Designing a nanobody against the Chryseobacterium ribosomal subunit interface protein

The surface in question is one face of a long helix on the ribosomal subunit interface protein from Chryseobacterium. It mixes greasy side chains with charged ones, so a binder has to satisfy both. The binder is a nanobody, a single antibody domain that reaches its target mainly through three loops, CDR1, CDR2 and CDR3. Structures and outcomes alike are computed here, the outcomes being judged from the predicted contact surface between the two chains; nothing has been measured.

Target sequence: MFDLPIEKAKILKQKTEDFKTKLNQEFITHSSSDKSIEIKISILGNIKEINTTASVDITHIIPLLNEAINEAKSIYEIRLAEMYQQEMKNLWNG
Starting nanobody: DVQLQASGGGSVQAGGSLRLSCVASQNISDKTFGGWYRQVPGSQRERVALIYGEATLYAGSVEGRFTISRDNAKNSIYLQMNNLKPEDSAVYYCRALFERFYWGQGTQVTVSS

The two are predicted to dock like this:
């Protein structure tokens, strides 16, 4: 099963790139516990916005950025795994 | 706000089994990202297992021994832990994504030699 015909491998590659483009248009918001800092990040890990309601020290923002990136990465990994599992089922049974 | 209530921890001999449960206060579905994490004192929380749709991912140290699952009707995410080892001893936390990520409170798992 790990050896796909060339034409099916090309289809899977294209579907993967299309899926990544889709994930880059889906966002989560990560907030500090007091909600004074909100980070909007795509599932692909691209930060879209940082909003703050107060004057904040940049050293307080860095850990939140790393947390947001890790959250997006976790979603990305399993979303990609689900997409591959569905596509492999289709290719295996088709 | 969403509440996640984790339970099912306890003490067990090496080779034993435990089943952890995480009940959410809002409806879950196959589009709800869920997971289990664990932490020993002095370390960061580490990812143990994730679920989304029919897909699951596991840490290498637990693969083949632990199974994550979801029951949408019961708003629950489970972690079946088999063939437990002393190094599995930790506080276990569930996590789920709704409008943002939420953590459950920890449940202690202790595995004796």

Residues are numbered sequentially along each chain as shown, not by an antibody scheme. On the target, I75 and I78 form the greasy centre of the helix face, with S74 beside them and E71, E77, R79, E82 and K89 supplying charge. In the starting model, the binder's F33 (CDR1), L50, Y52 and L57 (CDR2) and L97 and F101 (CDR3) pack on this face, while its R47, E54 and R95 pair with charges. This design is the first lead.

1. Q: F101 sits in CDR3, where its ring packs on the target's E71 and I75. What happens with the swap F101W, a larger aromatic?
A: The mutant comes out far behind in the prediction, and the starting design stays the current lead. W101 has no reliably modelled position, so its contacts can't be read. One likely reason is size: the bulkier double ring may not fit where the single ring did.

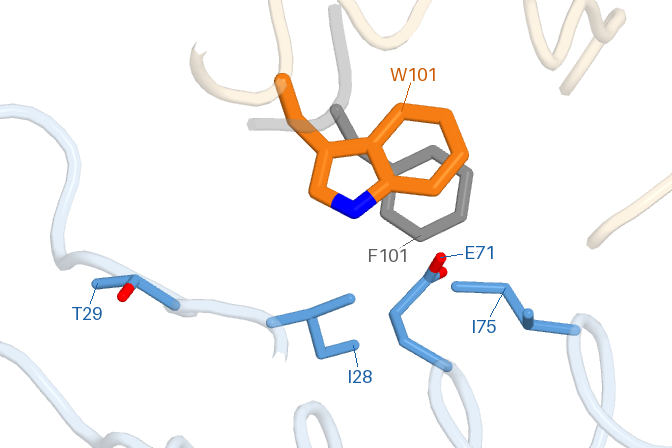
F101W in close-up, old side chain gray, new one orange, with the target's I28, T29, E71 and I75 in blue. Throughout, dashed lines are the polar contacts of just the one model drawn; the text goes by what most predictions agree on, which may be fewer bonds.

2. Q: E54, in CDR2, forms a salt bridge with the target's K89. What does the swap E54W do, putting a large aromatic in place of an acid?
A: This one comes out behind in the prediction, so the lead is unchanged. The model doesn't place W54 with confidence. The swap removes a negative charge that suited the positive K89, which probably counts against it.

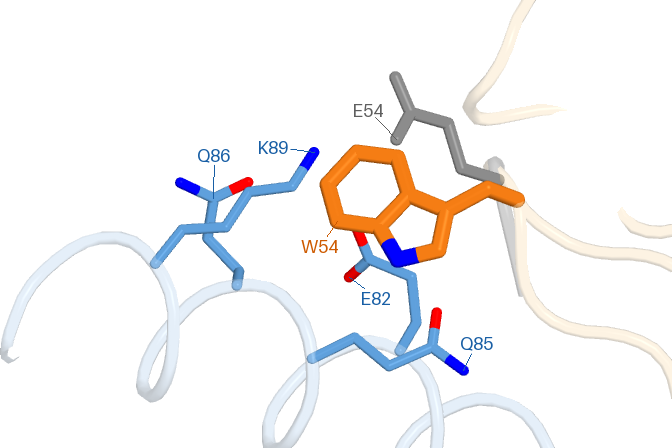
E54W in close-up, with the target's E82, Q85, Q86 and K89.

3. Q: R95, in CDR3, packs on the target's E71 and makes a salt bridge with it. What if the charge is reversed, by the swap R95D?
A: The mutant falls far behind in the prediction, and the current lead keeps its arginine. No dependable placement emerges for D95. The chemistry offers a ready inference: an acid facing the acidic E71 would replace attraction with repulsion.

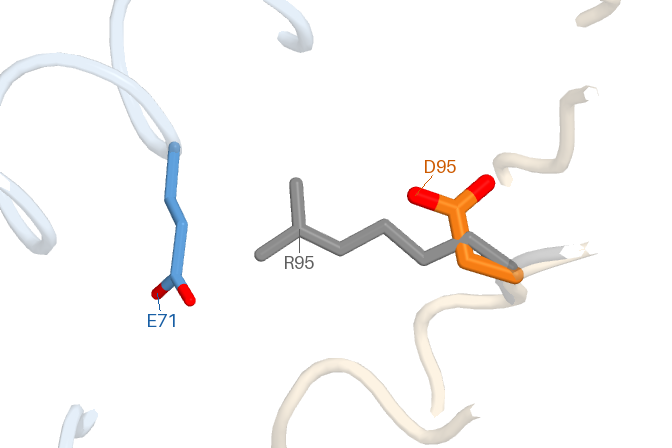
R95D in close-up, the variant laid onto the earlier design's pose, with the target's E71.

4. Q: I51, in CDR2, only grazes the target's I78. Does such a marginal residue matter if the swap is I51S, small and polar?
A: Apparently it does, for the mutant comes out behind in the prediction and is set aside. Where S51 would sit is uncertain in the model. Serine gives up most of isoleucine's greasy bulk, a plausible loss next to I78.

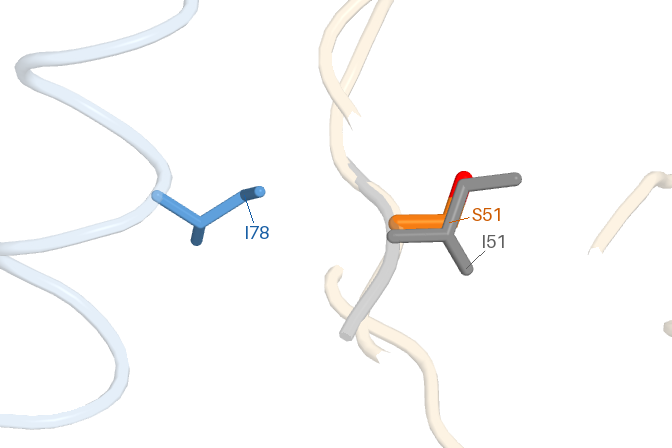
I51S in close-up, with the target's I78.

5. Q: Back to E54 and its salt bridge with the target's K89. The swap E54D keeps the negative charge but shortens the side chain. Is that enough?
A: The mutant comes out level with the current lead in the prediction, so the lead keeps E54. D54 no longer pairs with K89 and has only slight contact with the target's E82 and Q85. The salt bridge itself therefore seems to add little, though keeping an acid here may still be helpful.

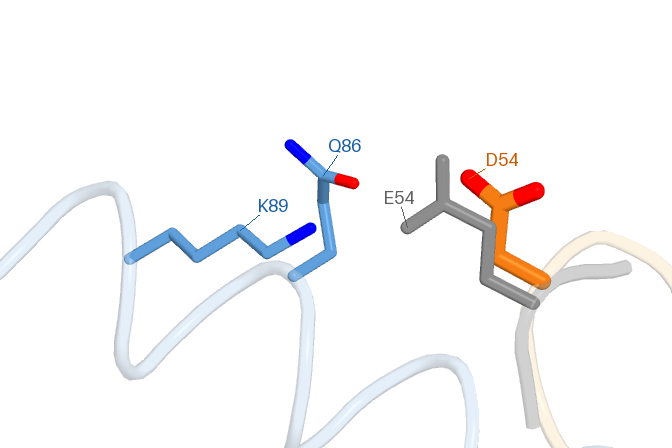
E54D in close-up, with the target's Q86 and K89.

6. Q: Y52, in CDR2, packs on the target's I78, R79 and E82 and also hydrogen-bonds to R79. Can a purely greasy side chain stand in, through the swap Y52L?
A: It comes out far behind in the prediction, and Y52 stays. L52 can't be placed with any certainty. Leucine has neither the aromatic ring nor the hydroxyl group, so it can't offer tyrosine's mix of greasy and polar contact, a likely cause of the drop.

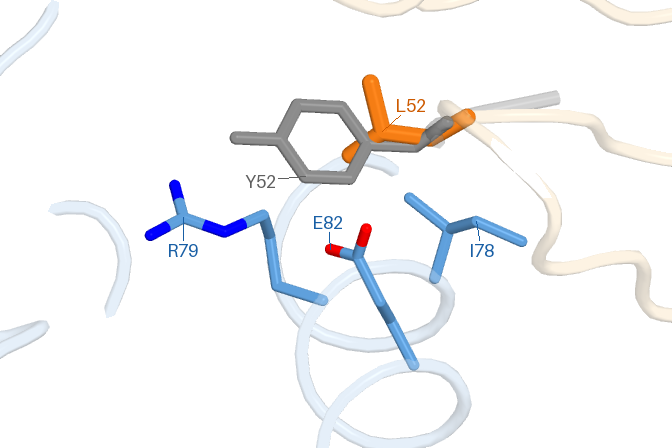
Y52L in close-up, with the target's I78, R79 and E82.

7. Q: L57, also in CDR2, packs on the target's E77 and I78. The swap L57I keeps the same atoms but moves the branch closer to the backbone. Can so small a change register?
A: Yes: the mutant comes out ahead in the prediction and becomes the current lead. I57 packs on the same two residues, E77 and I78, so the listed contacts don't explain the gain. The difference in side-chain shape is the only obvious candidate.

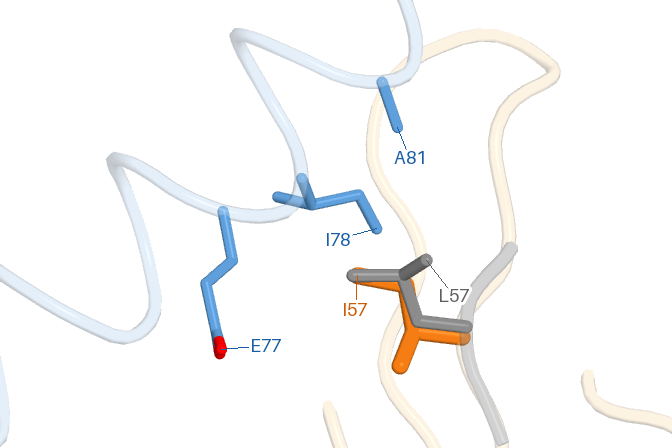
L57I in close-up, with the target's E77, I78 and A81.

8. Q: F33, in CDR1, packs on the target's S74, I75 and I78. What becomes of the interface with the swap F33V, which trades a ring for a much smaller greasy side chain?
A: The mutant comes out far ahead in the prediction and takes over as the current lead, carrying I57 with it. V33 itself packs only on I78. Elsewhere, though, the binder's R47 gains a hydrogen bond to S74, L50 now packs on I78, and E99 forms a backbone-to-backbone hydrogen bond with T29. Perhaps the smaller side chain lets the rest of the binder settle better.

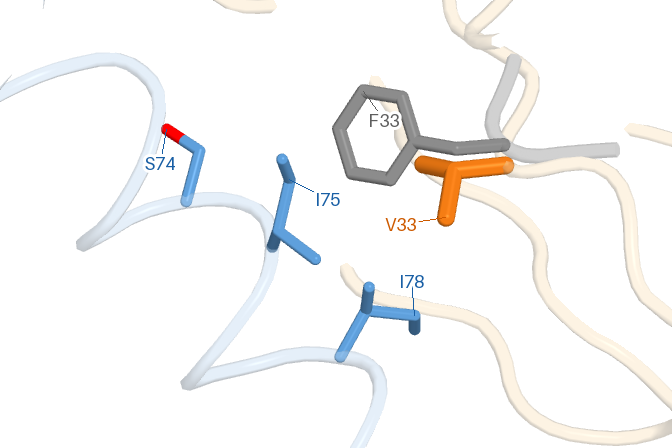
F33V in close-up, with the target's S74, I75 and I78.

9. Q: Y52 still packs on the target's I78, R79 and E82 and hydrogen-bonds to R79. Suppose the replacement is small but polar, with the swap Y52N. Is hydrogen bonding enough?
A: The mutant comes out behind in the prediction, and the lead keeps its tyrosine. N52 hydrogen-bonds to both R79 and E82, yet packs only on I78. The extra polar contact evidently doesn't make up for the lost packing, which fits asparagine's small size and missing ring.

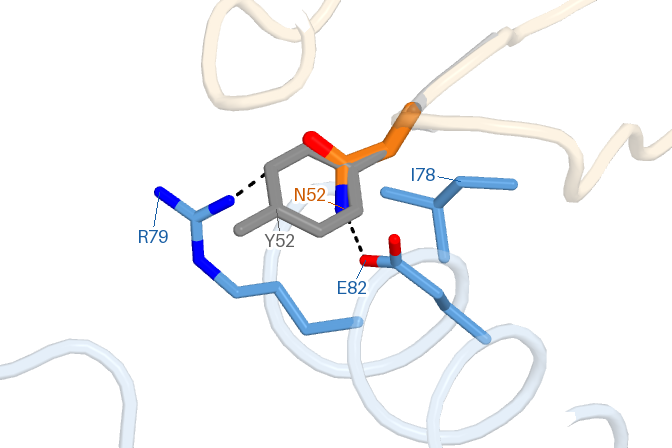
Y52N in close-up, with the target's I78, R79 and E82.

10. Q: In the current lead, R100 of CDR3 packs on the target's T29, hydrogen-bonds to S31 and makes a salt bridge with E38, but it also lies close to K35, which has the same charge. Would the swap R100L help by removing that clash of charges?
A: No; it comes out far behind in the prediction, and R100 remains. L100 still packs on T29, but the links to S31 and E38 are gone, as is the backbone hydrogen bond between the binder's E99 and T29. The arginine's attraction to E38 seems to outweigh its discomfort near K35.

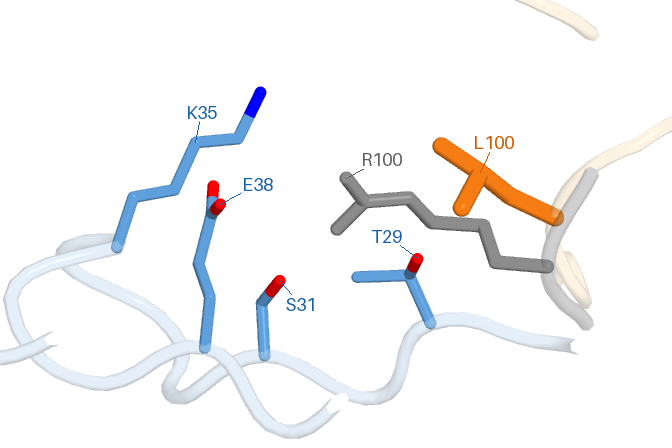
R100L in close-up, with the target's T29, S31, K35 and E38.

11. Q: I51 in CDR2 has only a light touch on the target's I78. What does the swap I51L do, one greasy side chain for another of equal size?
A: Very little: the mutant draws even with the current lead in the prediction, and the lead keeps I51. L51 touches I78 just as lightly. With size and greasiness both preserved, a neutral result is unsurprising.

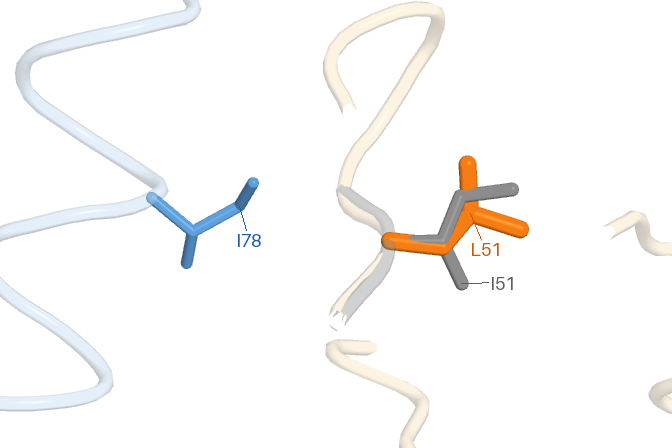
I51L in close-up, with the target's I78.

12. Q: If that contact between I51 and the target's I78 is so slight, could a bigger side chain strengthen it? The swap is I51Y.
A: The mutant comes out behind in the prediction and isn't carried forward. Despite its size, Y51 makes no more than a glancing contact with I78. The added bulk and the polar hydroxyl group may simply be poorly accommodated here.

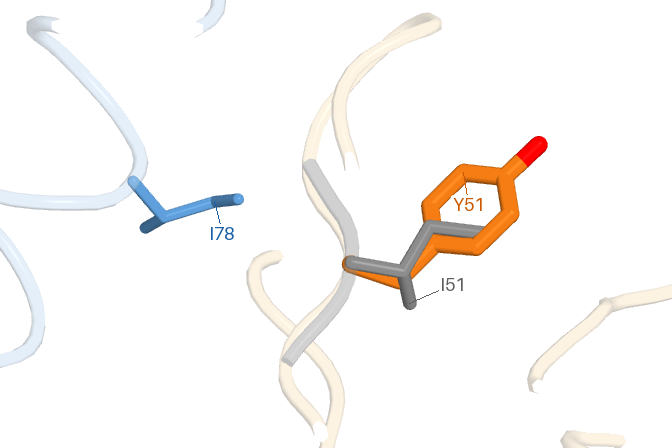
I51Y in close-up, with the target's I78.

13. Q: L50, in CDR2, packs on the target's S74 and I78. What follows from the swap L50E, which puts a charged acid in place of a greasy side chain?
A: The mutant comes out ahead in the prediction and becomes the current lead, now with V33, E50 and I57. The contacts don't readily say why. E50 has only light contact with S74 and I78; the binder's R47 loses its hydrogen bond to S74; and R95 gives up its packing and salt bridge with E71 for a hydrogen bond to S74. A polar side chain may be better suited to the neighbourhood of S74, but that is tentative.

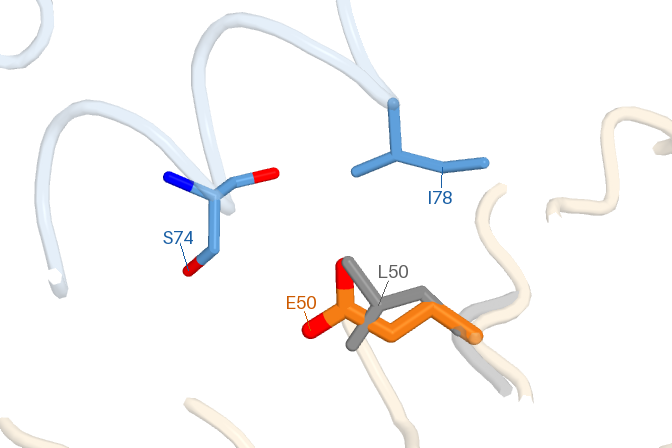
L50E in close-up, with the target's S74 and I78.

14. Q: E50 now lightly touches the target's S74 and I78. Is its charge important? The swap E50Q keeps the size and polarity but makes the side chain neutral.
A: The prediction puts the two side by side, so the lead keeps E50. Q50 packs on S74 and I78, and its side chain hydrogen-bonds to the backbone of S74. Those added contacts bring no predicted gain, and the negative charge doesn't appear essential.

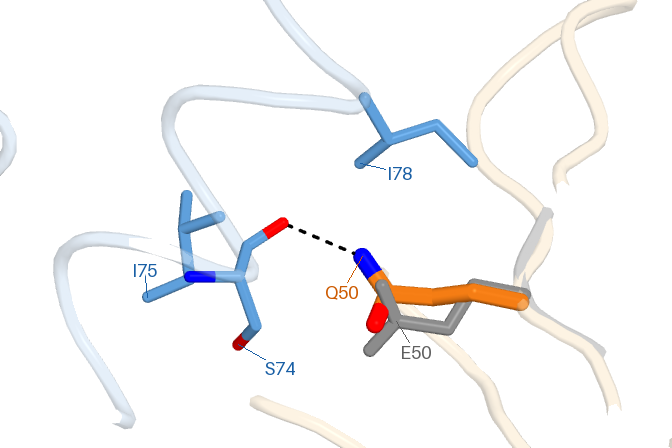
E50Q in close-up, with the target's S74, I75 and I78.

15. Q: I51 still only brushes the target's I78. How does the site take the swap I51F, a ring with no polar group?
A: Badly, it seems: the mutant comes out far behind in the prediction, and I51 stays. F51 has no trustworthy position in the model. Since phenylalanine is thoroughly greasy, the size or shape of its ring is the likelier problem.

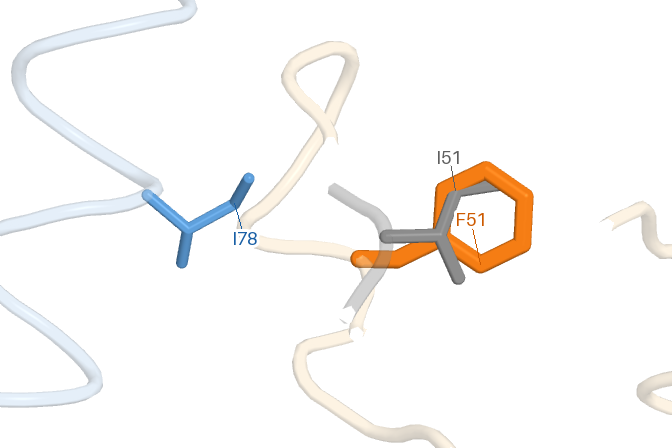
I51F in close-up, the variant laid onto the earlier design's pose, with the target's I78.

16. Q: R95 of CDR3 now hydrogen-bonds to the target's S74 rather than pairing with E71. Can the swap R95L, greasy and uncharged, take its place?
A: It comes out far behind in the prediction, and the lead keeps R95. The model gives no clear position for L95. Leucine's side chain can't form hydrogen bonds or carry charge, so it can't replace what arginine offers near S74 and E71.

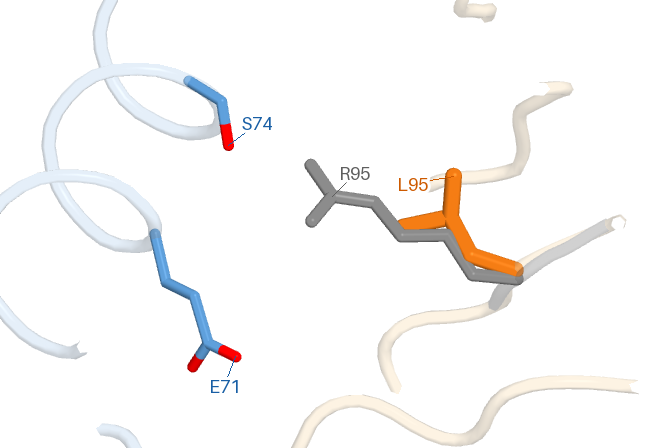
R95L in close-up, the variant laid onto the earlier design's pose, with the target's E71 and S74.

The overall best is therefore the lead that emerged from L50E, carrying L57I, F33V and L50E together. It comes out far ahead of the starting nanobody in the prediction, and its interface is modelled with confidence.

Final nanobody: DVQLQASGGGSVQAGGSLRLSCVASQNISDKTVGGWYRQVPGSQRERVAEIYGEATIYAGSVEGRFTISRDNAKNSIYLQMNNLKPEDSAVYYCRALFERFYWGQGTQVTVSS

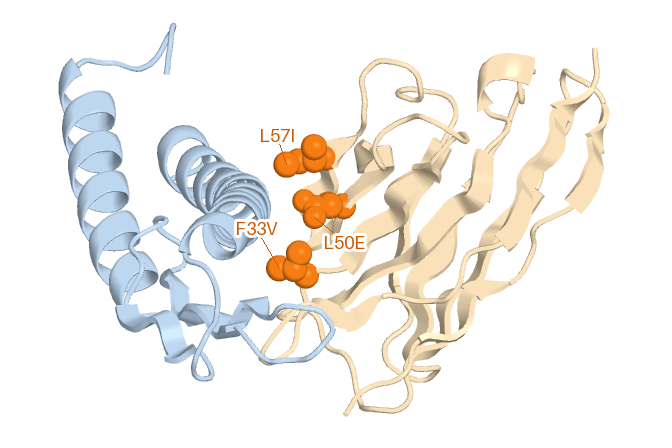
The whole final complex, target pale blue and binder pale orange, with the side chains that differ from the start shown as orange spheres.

What does this target want from a binder? The predictions favor a modest greasy side chain against the centre of the helix: valine at 33 and isoleucine at 57, both packing on I78. At 52 they favor tyrosine, whose ring and polar group work together over I78, R79 and E82; neither a greasy nor a small polar substitute kept pace. At 101, phenylalanine over E71 and I75 is preferred to the larger tryptophan.

Charge matters at the edges. Arginine is favored at 95, near E71 and S74, and at 100, where it reaches S31 and E38 despite the nearby K35. At 54 an acid is the safer choice, though its salt bridge with K89 looks dispensable. At 50, beside S74, glutamate is favored over leucine, and neutral glutamine does equally well, so polarity may count for more than charge.

Position 51 is a warning about quiet residues. It hardly touches the target, yet the predictions favor isoleucine or leucine there over serine, tyrosine or phenylalanine. The binder's R47, A55 and L97 also touch the target in the final model, but no swap tested them. What to avoid, then, is extra aromatic bulk at 51, 54 and 101, an acid or a greasy side chain at 95, and the loss of arginine at 100. Whether any of these nanobodies binds in reality remains unknown.